Tuning a minibinder against a DUF2147 protein

A phenylalanine on a loop offers the only benzene ring in a site built largely from strands. The site belongs to our target, a DUF2147 domain-containing protein from Sneathiella.

Target sequence: MRMMAIAAFTLLMMTGTALADKWTGLYQNVDHLDGAIGTLSVVKLEDGSYRIVVTTDALNHCPGGGPGIVTATGREEGDRLIRENVKYKCGDGPFQEGKGGAYMLDTNGVLSTETIFGHTVYFHRVHP

Starting minibinder, 63 residues: MKEKYKGMSKEELAKELNKKVQEAGDEYTAEKGEAVMQVAEKAEEDGSMSFAEIMSEVLAILS

Nothing here is measured: the structures are predictions, and every statement about binding is inferred from them.

That phenylalanine is the target's Phe95, and the binder's second helix lies against it. The first helix runs from the target's Pro67 past Asp57 to Gln28, a binder loop meets the target's His127, and the third helix covers the target's Ile69. Each variant is compared with the best design so far, the parent sequence, and replaces it only if the modelled interaction gets stronger.

What happens with Y28L, in the loop after the binder's first helix?

Prediction: The modelled interaction gets weaker. Tyr28 rests on the target's Gly25, Leu26 and His127 and hydrogen-bonds to Ser41, whereas the leucine variant cannot be placed reliably. The ring, the hydroxyl or both probably matter.

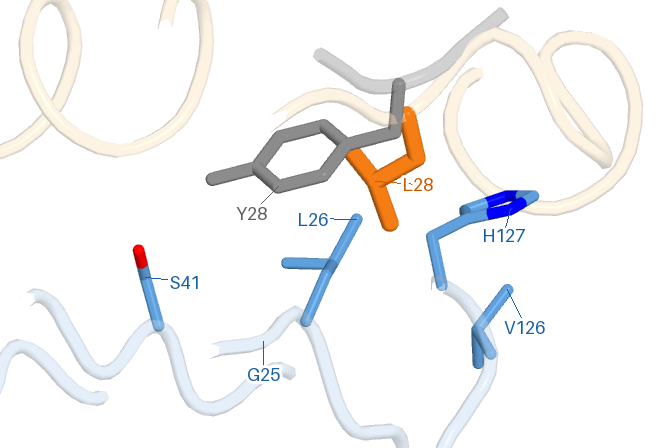
Y28L laid onto the parent's pose, with the old side chain gray, the new one orange, and target residues including Leu26, Ser41 and His127 blue. Here and below, any dashes link polar atoms that lie close in one sampled model; the description keeps to bonds found in a majority of the models.

Does shortening an acid in the second helix, E34D, make a difference?

Prediction: The modelled interaction stays about the same. Either side chain only grazes the target's Val43, so there seems little to gain or lose.

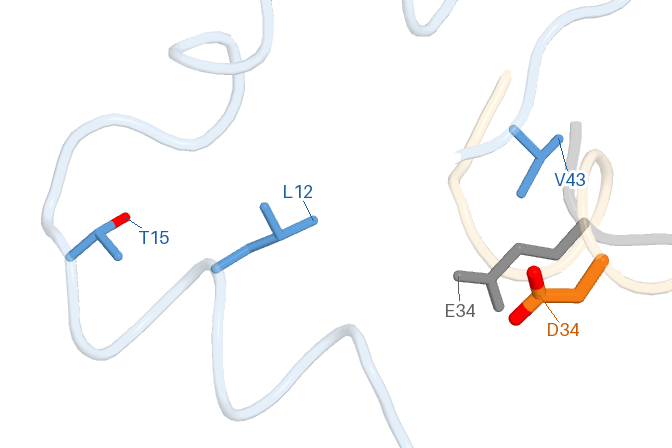
E34D with target Leu12, Thr15 and Val43.

How about K15F, which trades a charge in the first helix for a ring?

Prediction: Little changes in the modelled interaction. Lys15 forms a salt bridge with the target's Asp57, and phenylalanine finds no lasting partner, which suggests the bridge is dispensable.

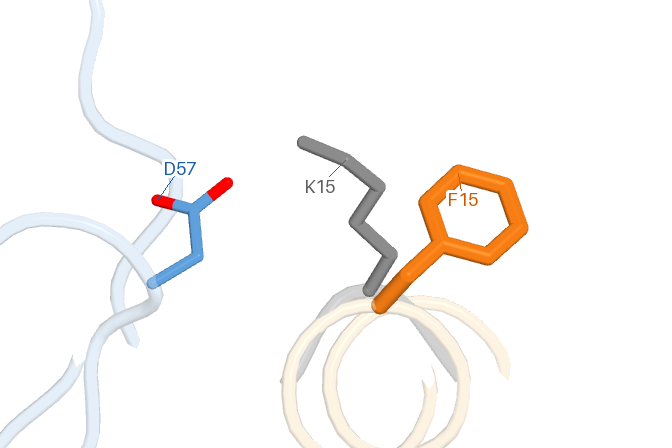
K15F beside target Asp57.

What does one more carbon do in V21L, further along that helix?

Prediction: It weakens the modelled interaction. Val21 nestles among the target's Leu26, Thr39 and Val126, while the leucine variant has no trustworthy placement. The longer side chain may not fit.

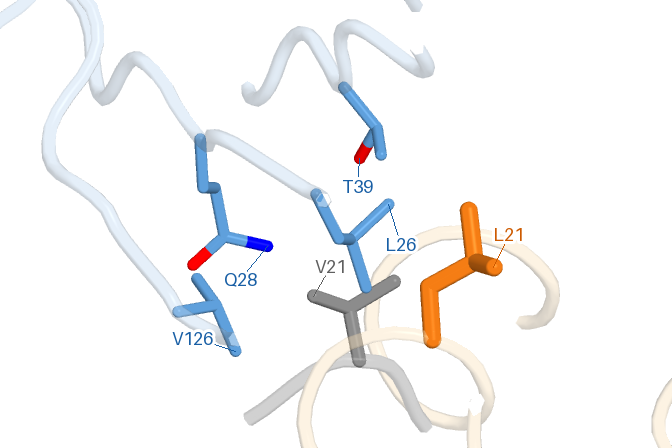
V21L among target Leu26, Gln28, Thr39 and Val126.

And if A43V enlarges an alanine in the second helix?

Prediction: The modelled interaction gets much weaker. Ala43 lies against the target's Phe95, and with valine the binder's position becomes uncertain. Perhaps the helix passes too close to the ring to admit a branched side chain.

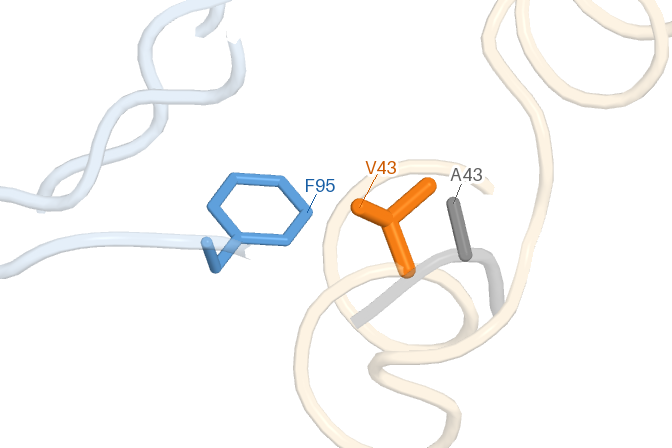
A43V beside target Phe95.

What follows from E11P, a proline early in the first helix?

Prediction: The modelled interaction holds steady. Proline touches the target's Pro67, as glutamate does. The binder's Lys15 gains target Ile37, while its Val21 loses target Thr39. Helices often tolerate proline in their first turn, which may apply here.

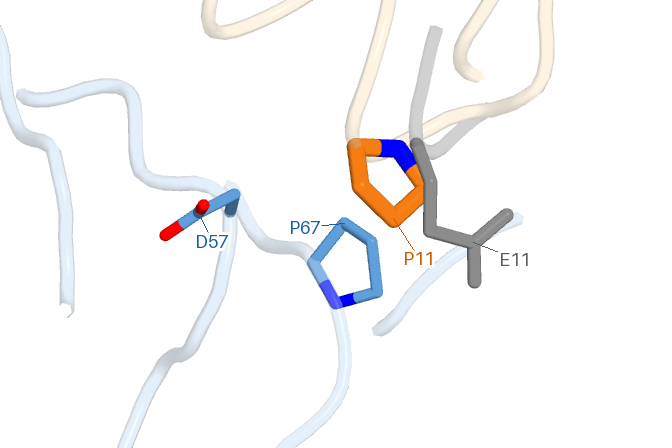
E11P with target Asp57 and Pro67.

Suppose G25K gives the binder's loop glycine a side chain?

Prediction: A weaker modelled interaction results. The binder's Gly25 makes a backbone hydrogen bond to the target's His127, and the lysine variant yields no dependable complex. The loop may need a backbone shape that glycine adopts more easily.

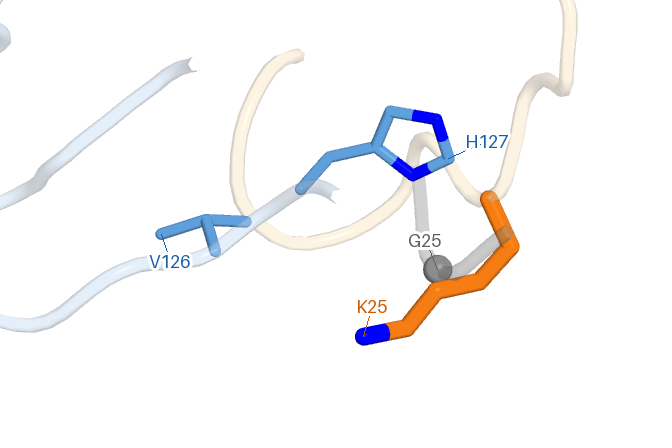
G25K near target Val126 and His127.

What if A14V enlarges an alanine in the first helix?

Prediction: The modelled interaction gets much stronger. Ala14 touches only the target's Asp57, whereas valine also reaches Thr56. The binder's Glu11 and Lys15 gain contacts with target Asp57 and Ile37 respectively, although its Val21 loses target Thr39. Valine's two extra methyl groups plausibly fill a gap and help seat the helix. A14V joins the parent sequence.

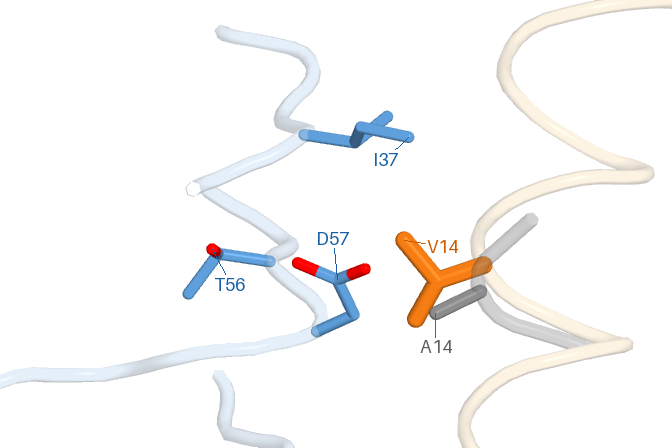
A14V with target Ile37, Thr56 and Asp57.

How does an aromatic ring one turn later, L17F, fare?

Prediction: The modelled interaction weakens. Leu17 leans on the target's Thr55, but phenylalanine meets Thr39 instead. Other contacts shift too: among the gains, binder Asn18 hydrogen-bonds to target Thr39, while binder Lys15, Val21 and Met37 lose target Ile37, Val126 and Leu45 respectively. The ring's bulk may unsettle the wider fit.

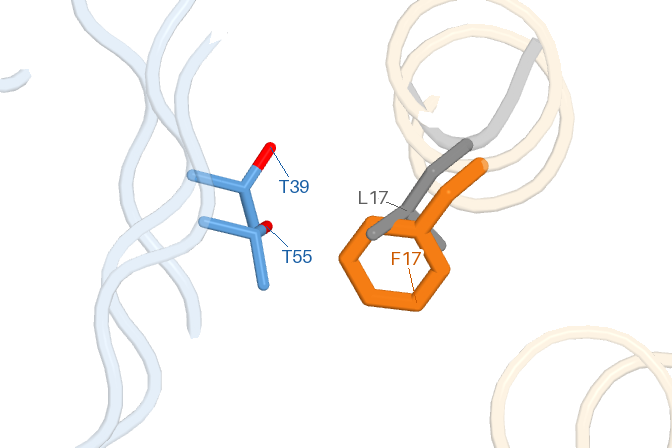
L17F with target Thr39 and Thr55.

What does adding a hydroxyl through A43S do?

Prediction: It makes the modelled interaction weaker. Serine touches the target's Phe95 just as alanine does, so the contacts alone do not explain this. Holding a polar group against a nonpolar ring may carry a cost.

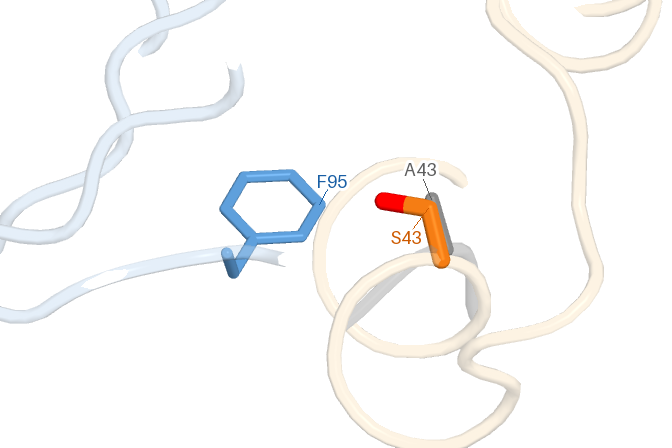
A43S beside target Phe95.

Next door, what comes of replacing an acid with hydrocarbon in E44V?

Prediction: The modelled interaction gets stronger. Glu44 forms salt bridges with the target's Arg51 and Lys87, hydrogen-bonds to Thr71 and touches Phe95. Valine gives up the polar bonds and rests against Lys87 and Phe95, while binder Glu34 gains target Leu45. Nonpolar packing beside the ring may be worth more than charge pairs that compete with water. E44V is carried forward alongside A14V.

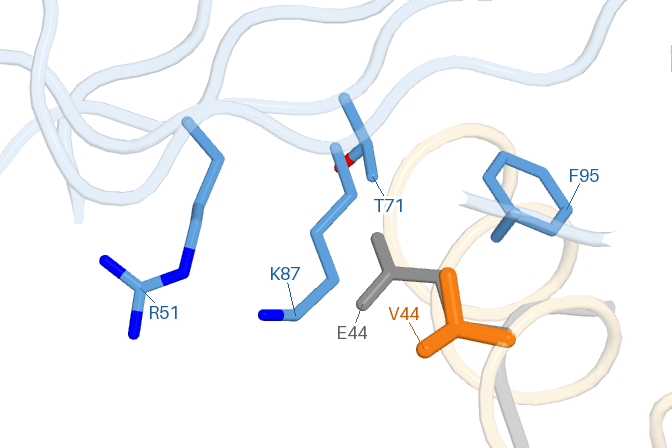
E44V with target Arg51, Thr71, Lys87 and Phe95.

How does the second helix respond to a new acid, A43E?

Prediction: The modelled interaction becomes far weaker. Alanine's contact with the target's Phe95 gives way to a complex too uncertain to interpret. Together with valine and serine, glutamate suggests that this position needs to be both small and nonpolar.

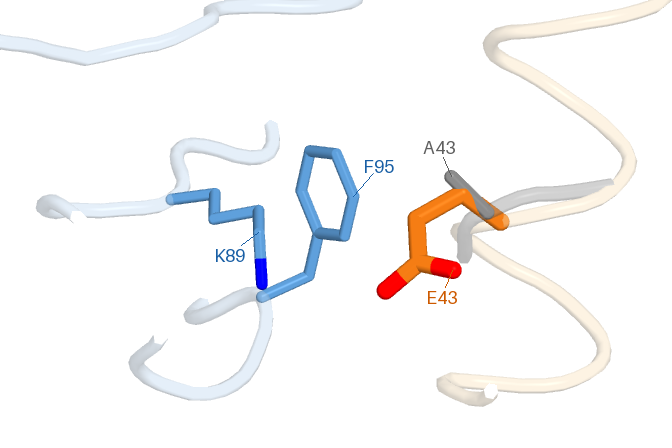
A43E with target Lys89 and Phe95.

Does an extra carbon earlier in that helix, V36I, matter?

Prediction: The modelled interaction is essentially unchanged. Isoleucine keeps valine's contact with the target's Val53 and adds Ser41, and binder Ala24 picks up target His127. More contacts need not mean stronger predicted binding, and the parent sequence keeps valine.

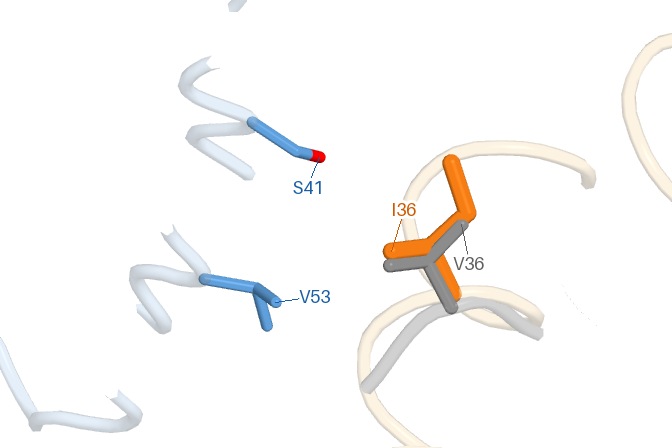
V36I with target Ser41 and Val53.

What about E11I, which removes a charge from the first helix?

Prediction: The modelled interaction stays level. Glu11 touches the target's Asp57 and Pro67, and isoleucine retains only Asp57. As with proline, the position appears tolerant.

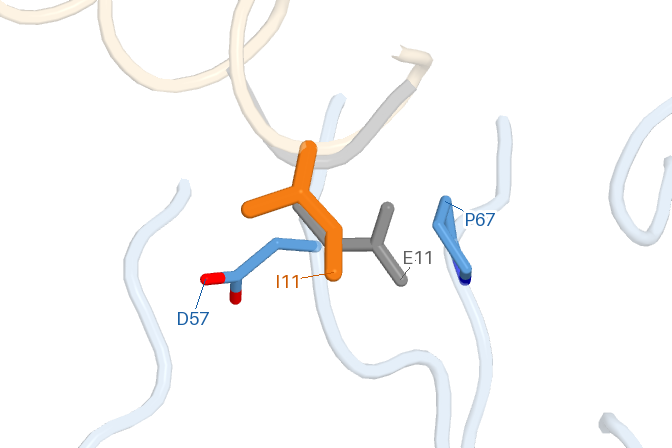
E11I with target Asp57 and Pro67.

What happens when N18A trims away an amide in the same helix?

Prediction: The mutation leaves the modelled interaction much as it is. Alanine loses asparagine's contact with the target's Ile37, and binder Val21 loses target Gln28. The backbone hydrogen bond from position 18 to Gln28 survives, which may be why the amide is expendable.

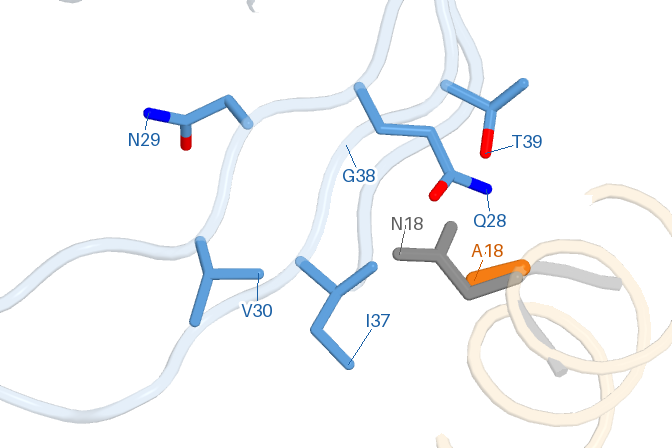
N18A with target residues including Gln28, Ile37 and Thr39.

And exchanging one positive side chain for another, K15R?

Prediction: No real change appears in the modelled interaction. Arginine keeps lysine's contact with the target's Ile37 and adds a salt bridge to Asp57. Gaining this bridge seems to count as little as losing it does in K15F.

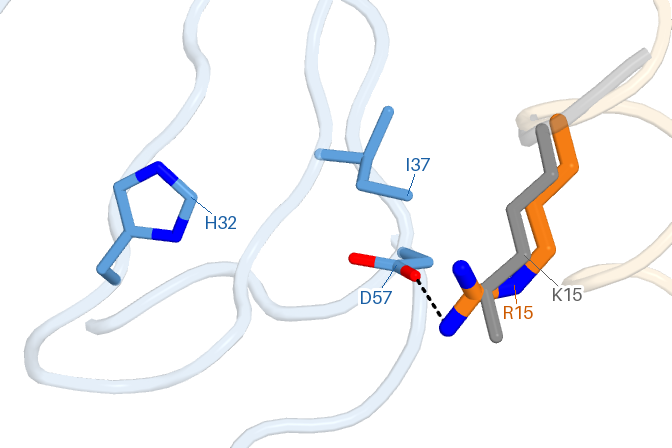
K15R with target His32, Ile37 and Asp57.

What does a longer side chain do in V14L?

Prediction: The modelled interaction gets weaker. In the current parent sequence, Val14 touches the target's Ile37, Thr56 and Asp57. Leucine trades Ile37 for Thr55, and binder Glu11 loses target Pro67. The space seems to suit valine, with alanine too small and leucine too long.

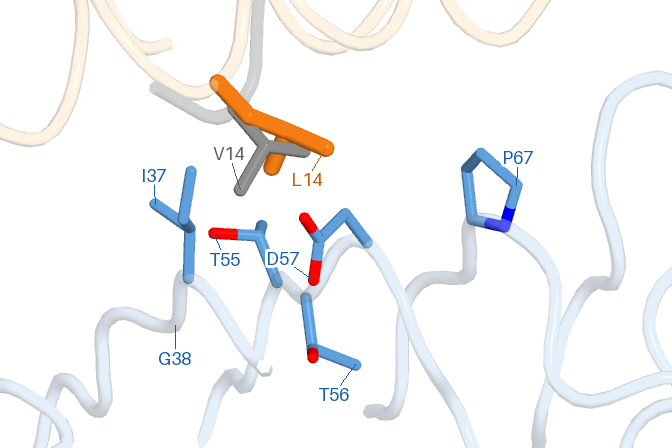
V14L with target residues including Ile37, Thr55, Thr56 and Asp57.

The best design carries A14V and E44V. Its interface is predicted with confidence, and its modelled interaction is much stronger than that of the starting design.

Final sequence: MKEKYKGMSKEELVKELNKKVQEAGDEYTAEKGEAVMQVAEKAVEDGSMSFAEIMSEVLAILS

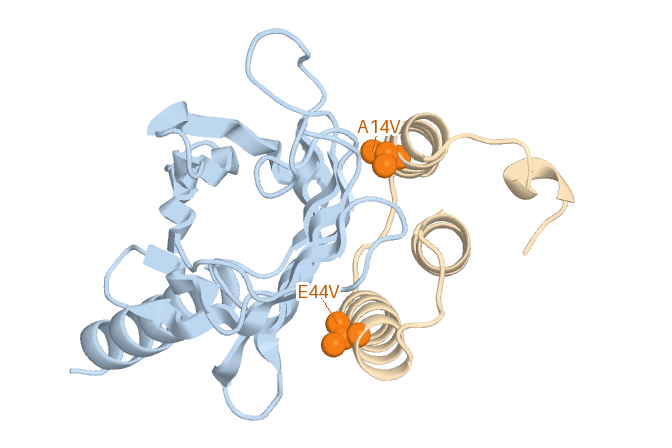
The final complex, with the target pale blue, the binder pale orange, and the binder's Val14 and Val44 side chains as orange spheres.

So what does this target want? The predictions favor nonpolar side chains of closely matched size: valine at binder position 14 against the target's Ile37, Thr56 and Asp57, and alanine at 43 with valine at 44 against its Phe95. They also favor keeping the binder's Leu17, Val21, Gly25 and Tyr28, though each is compared with just one alternative. The binder's Lys10 pairs with target Asp92, and its Phe51 and Ile54 cover target Ile69, but no mutation tests their importance.

Binder positions 11, 15, 18, 34 and 36 accept the substitutions tried without predicted benefit. The changes to avoid, on these predictions, are added bulk at 17 or 21, going beyond valine at 14, replacing the loop's glycine or tyrosine, and above all putting a larger or charged side chain at 43, against the target's Phe95.